Antibody mutations at the interface with a Microviridae nonstructural protein

The target was a nonstructural protein from unclassified Microviridae, possibly a single domain of it: MKHAVFSVRDTCVGSFLLPMFFQNGAAAVRALGDAVNRPDKDNNFHQHPEHYQLYRVGDFDDETGMLESQVPEFLVDCQSLVR

The starting antibody Fv, numbered sequentially along each chain, was: VH: EVQLQESGPSLVKPSQTLSLTCSVTGDSISDSVWSWIRKFPGNKLEYMGYIHPDGRASYHPSLKSRISITRDTSKNQYYLQLNSVTTEDTATYYCASKAFEVWGAGTTVTVSS VL: DIVLTQSPATLSVTPGDSVSLSCRASQSVFSSVHWYQQKSHESPRLLIKYASFRASGIPSRFSGSGSGTDFTLSINSVETEDFGMYFCQQLNRLPFTFGGGTKLEIK

Predicted structure:
């Protein structure tokens, strides 16, 4: 089975954070939305949502152990997830 | 092979609502990004907005008060509504998939009395 | 909004010439630039993703380079089917803005 791999891009430095696994893009968007709306001063997603974007970056095959990269595919800006 | 096709009226009167449909074949519109872009006379392109993988939408700030982008996954279609149009909204409207990798053929909409 | 400035506005060449098209951003977009071709009566066609990655099915005579604010689309040995409009787009910050285009035409 292949698992989708996601990463958050920091648009202020042009780099991607450590990757994460979710069932699909909708699950990743929901999880990131929860992070964006958690009101901690240490939470950069909450403090500066306009700096972060969610991307799909690949797949992981749990039968072969292979990571398969892709050119990053934009999914959502974190500013759009503010409630 | 993913294909997109716009459909809707070619003429809309000022102050009315422009409604367009993008029909998608060759892939499901669920769990992906689907966009609307328009090209004004004079070759100016404007990104209007997109559907998130979870079905919510984001919009260009200048259009936010009068635009709506929605989808119907059972029909594999997504839609543009632009309220209160003026002649400034005359353009060719495109739908586009997956970070702009595939575009529809475009539909020209004229806003005129 | 991030402004993209394309130059020249028109570039007249003979088939077989090699050309470079410029796209300059008003602030750094790192490598988040796409390039498109649009011929008369056609929809835009994605050529280059993220400054330097050729899209599927695009001939190797097309290449992209640059980062930060300055980006170049290069066409080695222009063919007759290459004449048309070329647009750049930034994807660093919403709204995802486009350049004004460069018209590549036959001399």
């Amino acid at each position: 089975m292949k698992h989708a791999v996601f990463s958050v891009r920091d648009t202020c430095v042009g780099s991607f954070l450590l990757p994460m696994f979710f069932q699909n893009g909708a699950a990743a968007v929901r999880a990131l939305g929860d992070a964006v709306n958690r009101p901690d001063k240490d939470n950069n997603f909450h403090q500066h949502p306009e700096h972060y974007q969610l991307y799909r970056v690949g797949d992981f095959d749990d039968e072969t152990g292979m990571l398969e990269s892709q050119v990053p595919e934009f999914l959502v800006d974190c500013q759009s997830l503010v409630r | 092979e993913v294909q997109l096709q716009e459909s809707g009226p070619s003429l809309v009167k000022p102050s009315q609502t422009l409604s367009l449909t993008c029909s998608v074949t060759g892939d499901s519109i669920s769990d992906s990004v689907w966009s609307w872009i328009r090209k004004f006379p004079g070759n100016k392109l404007e990104y209007m907005g997109y559907i998130h993988p979870d079905g919510r939408a984001s919009y260009h700030p200048s259009l936010k008060s009068r635009i709506s982008i929605t989808r119907d996954t059972s029909k594999n279609q997504y839609y543009l509504q632009l309220n209160s149009v003026t002649t400034e909204d005359t353009a060719t409207y495109y739908c586009a998939s997956k970070a702009f990798e595939v575009w529809g053929a475009g539909t020209t909409v004229t806003v005129s009395s | 909004d991030i402004v993209l400035t394309q130059s020249p506005a028109t570039l007249s060449v003979t088939p077989g010439d090699s050309v470079s098209l410029s796209c300059r951003a008003s602030q750094s977009v790192f490598s988040s630039v796409h390039w498109y071709q649009q011929k008369s009566h056609e929809s835009p066609r994605l050529l280059i993703k993220y400054a330097s990655f050729r899209a599927s099915g695009i001939p190797s005579r097309f290449s992209g380079s640059g980062s930060g604010t300055d980006f170049t689309l290069s066409i080695n040995s222009v063919e007759t089917e290459d004449f048309g409009m070329y647009f750049c787009q930034q994807l660093n910050r919403l709204p995802f803005t486009f350049g004004g285009g460069t018209k590549l035409e036959i001399k």

All structures and binding effects described here were computed, and none was tested by experiment.

1. The first variant combined heavy S58H + light F30N + light F96A. Heavy S58 had hydrogen-bonded to target S80, light F30 (CDR-L1) had covered target C12, V13 and G14, and light F96 (CDR-L3) had rested against target F74. The modelled interface deteriorated, and the starting antibody remained the working design. H58 still touched S80, and N30 met G14 and bonded to the T11 backbone, but A96 had no steady contact. Lost aromatic packing was a plausible cause, although several heavy-chain hydrogen bonds also disappeared.

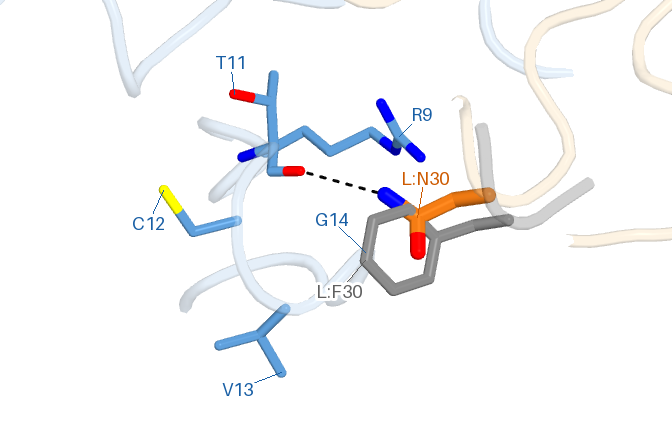
Light F30N beside target R9 and T11 to G14, with the old side chain gray, the new one orange and target residues blue. These views use one predicted model apiece and draw its polar contacts as dashes; a bond that most other predictions lack is treated as absent in the text.

2. Light F96W enlarged the ring that lay against target F74. Predicted binding was essentially unchanged, and the mutation was not kept. Tryptophan preserved the F74 contact, and heavy H52 gained a hydrogen bond to target S80. The site apparently had room for either aromatic residue.

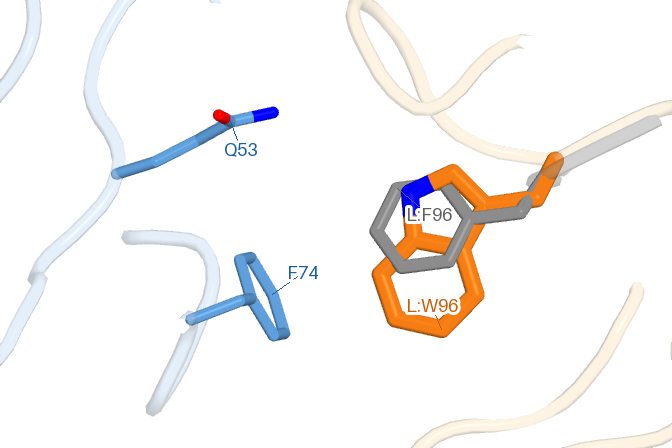
Light F96W with target Q53 and F74.

3. Light L91F + F96I altered two CDR-L3 residues: L91, which only grazed target R9, Q53 and Y55, and F96, the partner of target F74. This variant was predicted to bind more weakly and was discarded. F91 reached Y55 and F74 and made a backbone hydrogen bond to Q53, whereas I96 lost steady contact. Heavy D31 also lost its bonds to the target backbone. A ring at 91 may have been a poor substitute for one at 96.

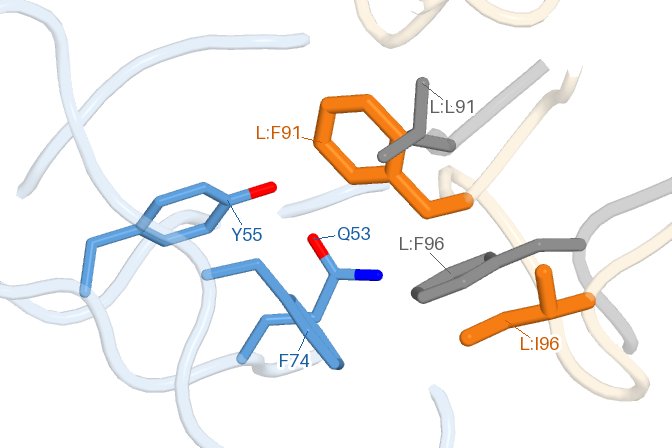
Light L91F + F96I with target Q53, Y55 and F74.

4. Next came heavy R56K + light Y50F. Heavy R56 (CDR-H2) had brushed target V29 and L81, while light Y50 (CDR-L2) had lain against target Y55, V71 and P72 and hydrogen-bonded to the P72 backbone. The modelled interface improved, and this variant became the working design. F50 retained the packing without the hydrogen bond, K56 had no steady partner, and light framework residue K49 gained contact with V71. The patch seemed to need nonpolar contact more than a hydroxyl, but neither mutation could be credited individually.

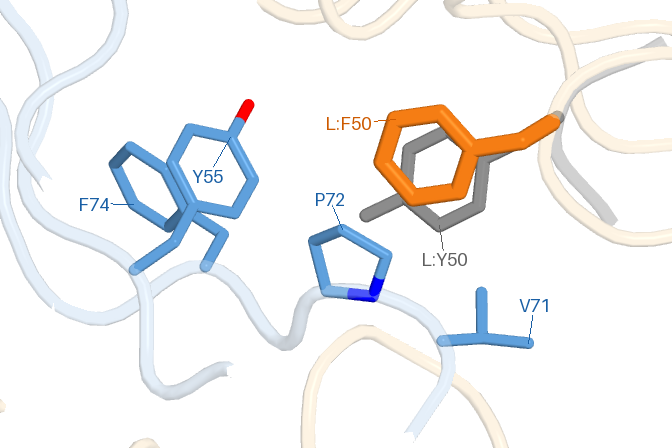
Light Y50F with target Y55, V71, P72 and F74.

5. Light F50Y returned the hydroxyl to the ring facing target Y55, V71 and P72. The reversal was predicted to be tolerated, with no gain, so F50 stayed. Tyrosine touched V71 and recovered the bond to P72, while a backbone bond from light L91 to target Q53 was lost. Removing the hydroxyl therefore seemed insufficient to account for the previous gain, and the contacts did not explain what heavy R56K might have contributed.

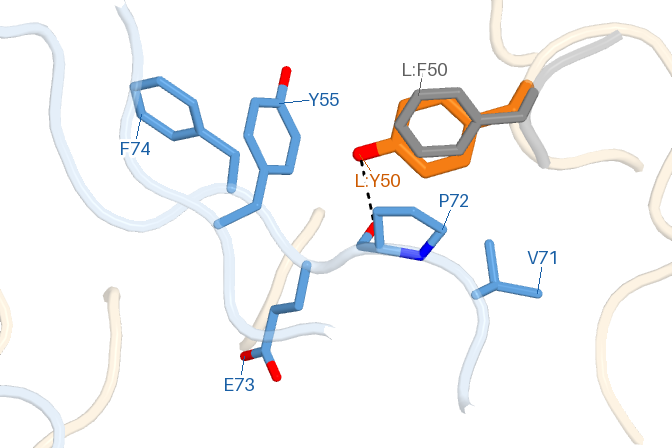
Light F50Y with target Y55 and V71 to F74.

6. Heavy V33P + P53L + A99N changed all three heavy-chain CDRs. V33 had contacted target L75, P53 had met target G25, V29 and L75, and A99 had barely reached target F74. The combination was predicted to bind more tightly and became the working design. P33 kept L75, L53 kept only G25, and N99 came against target E73. Heavy H52 bonded to target S80, while heavy D31 released target N24 and G25. Closer contact with the E73 strand or a stiffer CDR-H1 may have helped, but the mutations were never separated.

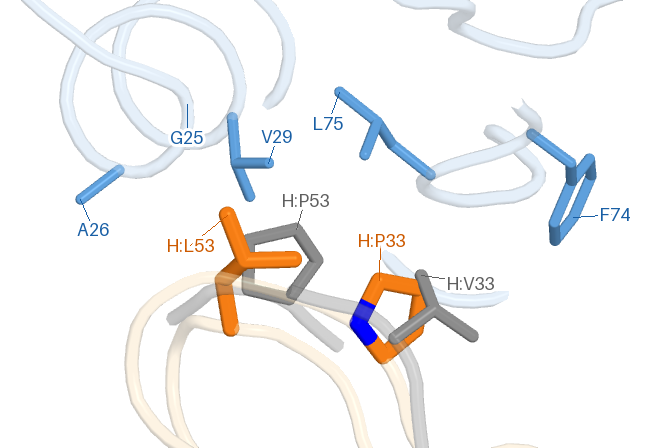
Heavy V33P + P53L with target G25, A26, V29, F74 and L75.

7. Heavy D54V + K56Y replaced two charged CDR-H2 residues that now lay at the margin, D54 near target L81 and K56 near target S80 and V82. The modelled interface was no better or worse, and neither mutation was retained. V54 met target V29, Y56 only skimmed S80, and heavy L53 reached target L75, but heavy H52 lost its bond to S80. The added packing may simply have offset that loss.

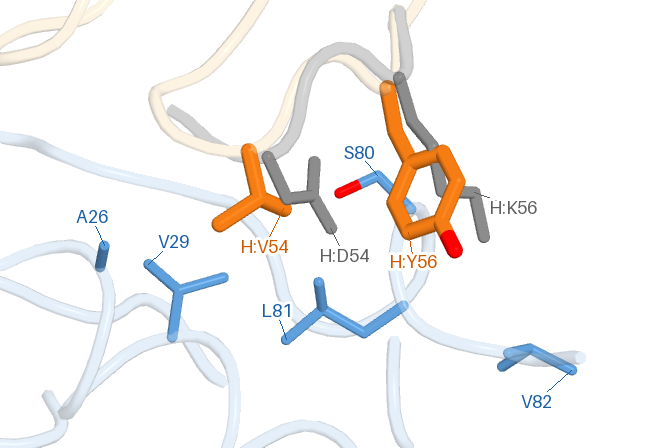
Heavy D54V + K56Y with target A26, V29, S80, L81 and V82.

8. This variant carried heavy Y50W + light K49T + light F50L. Heavy Y50 (CDR-H2) had leaned on target F74 and hydrogen-bonded to both the backbone and side chain of target D77. Light K49 had touched target V71, and light F50 had covered target Y55, V71 and P72. The set was predicted to be damaging and was dropped. W50 kept F74 but lost the D77 bonds, T49 kept V71, and L50 held only P72. Light F53 also left V71. Tryptophan lacks the hydroxyl of tyrosine, making the lost D77 bonds a likely, though unisolated, cause.

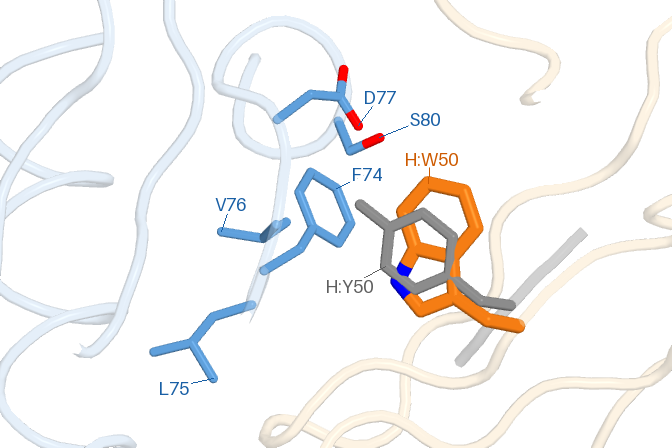
Heavy Y50W with target F74 to D77 and S80.

9. Heavy Y50R alone exchanged the tyrosine spanning target F74 and D77 for a positively charged residue. Predicted binding weakened greatly, and the tyrosine was kept. The complex could not be modelled with confidence, so no new contacts could be assigned. Although arginine can pair with aspartate, this site probably required a rigid ring that both met F74 and positioned a hydroxyl at D77.

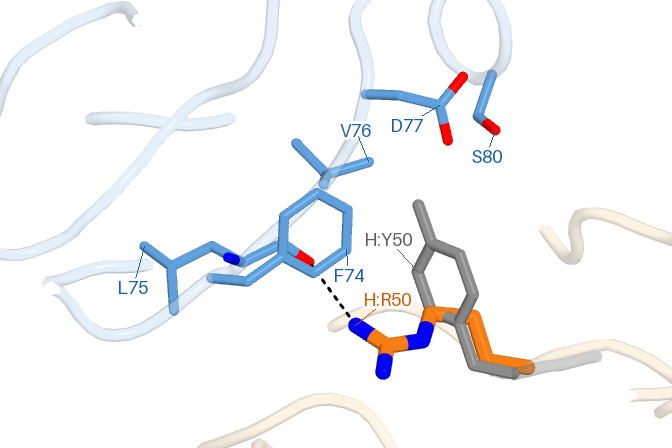
Heavy Y50R with target F74 to D77 and S80.

10. Light F30I put a branched aliphatic residue in place of the ring covering target C12, V13 and G14. The modelled interface deteriorated sharply, and the working design was unchanged. Isoleucine touched V13 and G14 but no longer C12. Hydrophobicity alone appeared insufficient: a broad, flat ring probably fitted this turn better, especially over the exposed backbone at glycine. The asparagine in variant 1 had also missed C12.

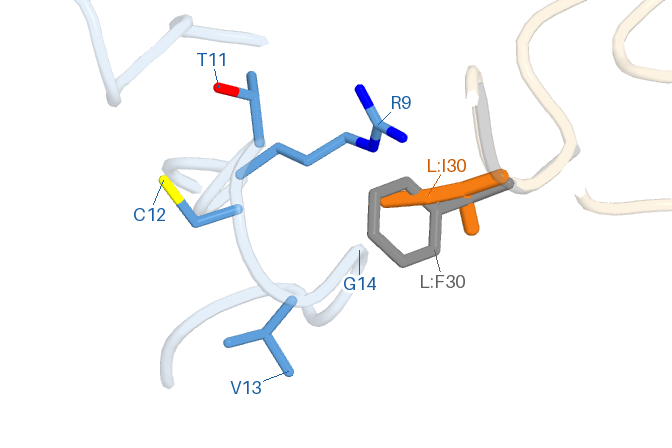
Light F30I with target R9 and T11 to G14.

11. Heavy Y50P + heavy K56S + light L94G shortened three side chains. Y50 had engaged target F74 and D77, K56 had skirted target S80 and V82, and L94 (CDR-L3) had rested on D77. The variant was predicted to bind far more weakly and was set aside. P50 and G94 made no steady contacts, and S56 stayed marginal. Heavy H52, L53 and S58 gained contacts with target F74, L75 and S80, respectively, but these evidently did not compensate. Stripping D77 of its partners was the likeliest explanation.

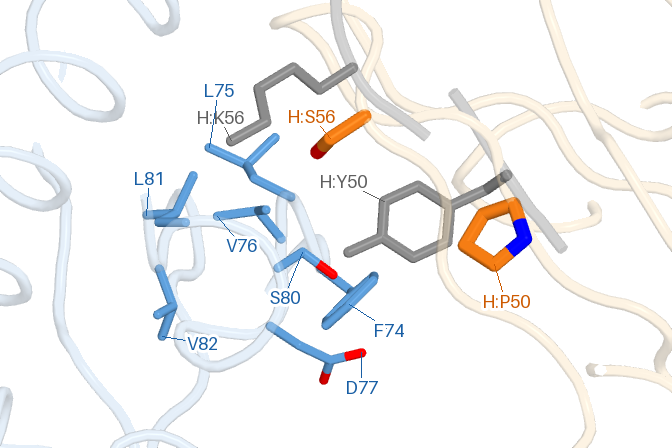
Heavy Y50P + K56S with target F74 to D77 and S80 to V82.

12. Heavy L53T + light L91I + light N92D came next. L53 had contacted target G25, and L91 had lightly touched target Q53 and Y55. N92 (CDR-L3) had hydrogen-bonded to target R9, to the T11 backbone and, through its own backbone, to Q53. The combination was predicted to be severely damaging and was not adopted. D92 formed a salt bridge with R9 and backbone bonds to R9 and Q53, but lost T11. T53 only grazed the G25 helix, and I91 remained peripheral. Aspartate lacks the amide donor of asparagine, which may have mattered, as may the looser helix contact.

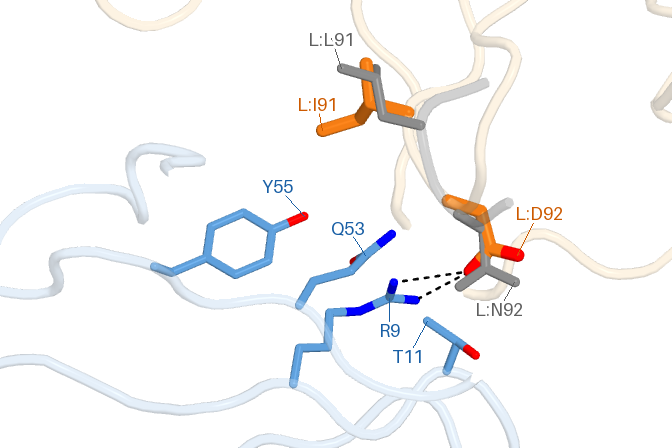
Light L91I + N92D with target R9, T11, Q53 and Y55.

13. Light F50L, now on its own, removed the ring facing target Y55, V71 and P72. The modelled interface held roughly steady, and F50 remained in the working design. Leucine kept V71 and P72 while giving up Y55, suggesting that nonpolar bulk sufficed here. The loss in variant 8 thus more probably arose from its other mutations or from their combination.

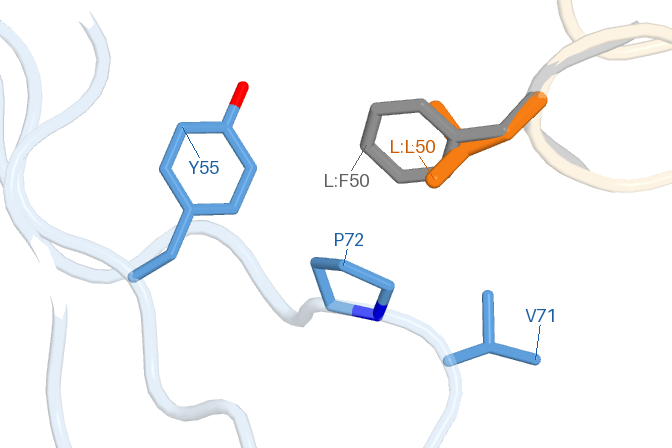
Light F50L with target Y55, V71 and P72.

14. Light F96W was tried again, replacing the phenylalanine against target F74 in a design that had changed since variant 2. This time it was predicted to be advantageous, and it entered the working design. Tryptophan contacted the same F74 and gained no new partner. Its larger face may have fitted better after the intervening mutations, but the contacts did not explain why the two outcomes differed.

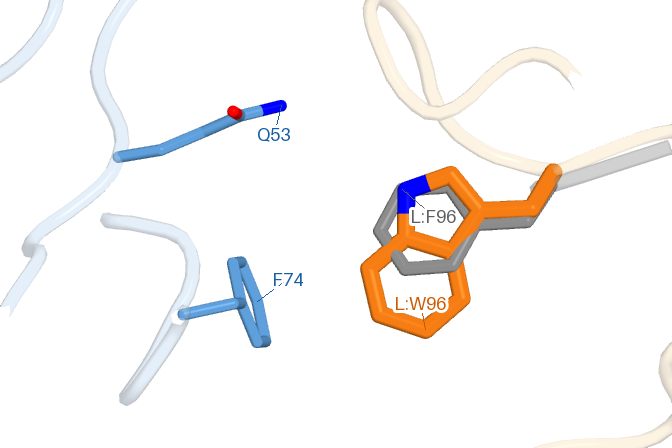
Light F96W with target Q53 and F74.

15. Light F53I changed a CDR-L2 ring that touched target V71. The mutation was predicted to be tolerated but offered no advantage and was not carried forward. Isoleucine maintained the V71 contact, although light F50 lost target Y55. A hydrophobic side chain, aromatic or not, seemed adequate beside this valine.

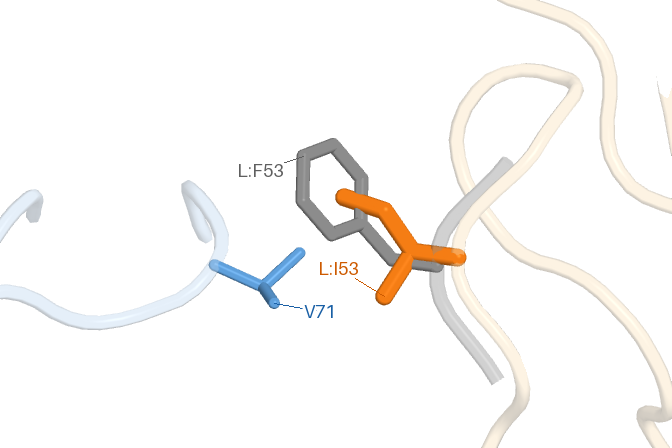
Light F53I with target V71.

16. Light F50Y + F53T added hydroxyl groups at both CDR-L2 positions, where F50 had met target Y55, V71 and P72, and F53 had met V71. Predicted binding weakened, and both phenylalanines were retained. Y50 touched V71 and bonded to the P72 backbone, whereas T53 had no steady contact. Since F50Y had been neutral in an earlier background, the smaller, more polar threonine was the likelier cause.

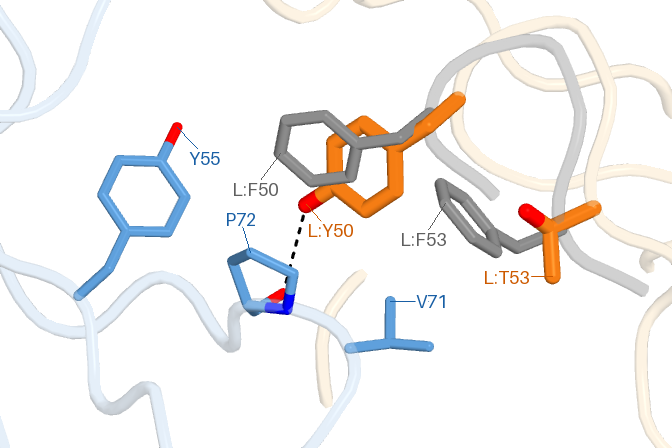
Light F50Y + F53T with target Y55, V71 and P72.

The best design was variant 14, carrying heavy V33P + P53L + R56K + A99N and light Y50F + F96W. It had a confidently modelled interface and was predicted to bind far more tightly than the starting antibody.

Its sequence was: VH: EVQLQESGPSLVKPSQTLSLTCSVTGDSISDSPWSWIRKFPGNKLEYMGYIHLDGKASYHPSLKSRISITRDTSKNQYYLQLNSVTTEDTATYYCASKNFEVWGAGTTVTVSS VL: DIVLTQSPATLSVTPGDSVSLSCRASQSVFSSVHWYQQKSHESPRLLIKFASFRASGIPSRFSGSGSGTDFTLSINSVETEDFGMYFCQQLNRLPWTFGGGTKLEIK

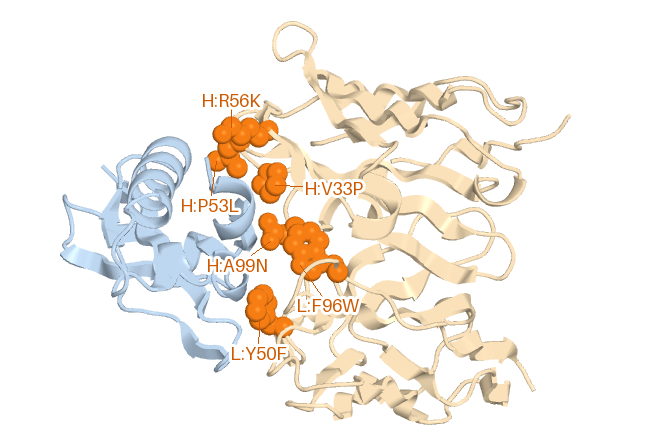
The final complex, with the target pale blue, the antibody pale orange and side chains differing from the start shown as orange spheres.

The predictions favored a binder built around the target strand from E73 to D77. Tyrosine at heavy 50 joined F74 packing to hydrogen bonds with D77, which light L94 also covered. Light 96 favored an aromatic ring against F74, ultimately tryptophan. Heavy P33 and N99, introduced together, lined the same strand in the final model, while heavy H52 met target V76 and S80 and heavy L53 met target G25.

On the target turn at C12 to G14, the models favored phenylalanine at light 30, with light S32 and N92 supplying nearby hydrogen bonds to target R9. The target V71 and P72 patch was more permissive, accepting phenylalanine, tyrosine or leucine at light 50 and phenylalanine or isoleucine at light 53.

The clearest changes to avoid were arginine at heavy 50 and isoleucine at light 30. Tryptophan or proline at heavy 50, alanine or isoleucine at light 96, aspartate at light 92 and threonine at light 53 were also suspect, although each appeared only alongside other mutations.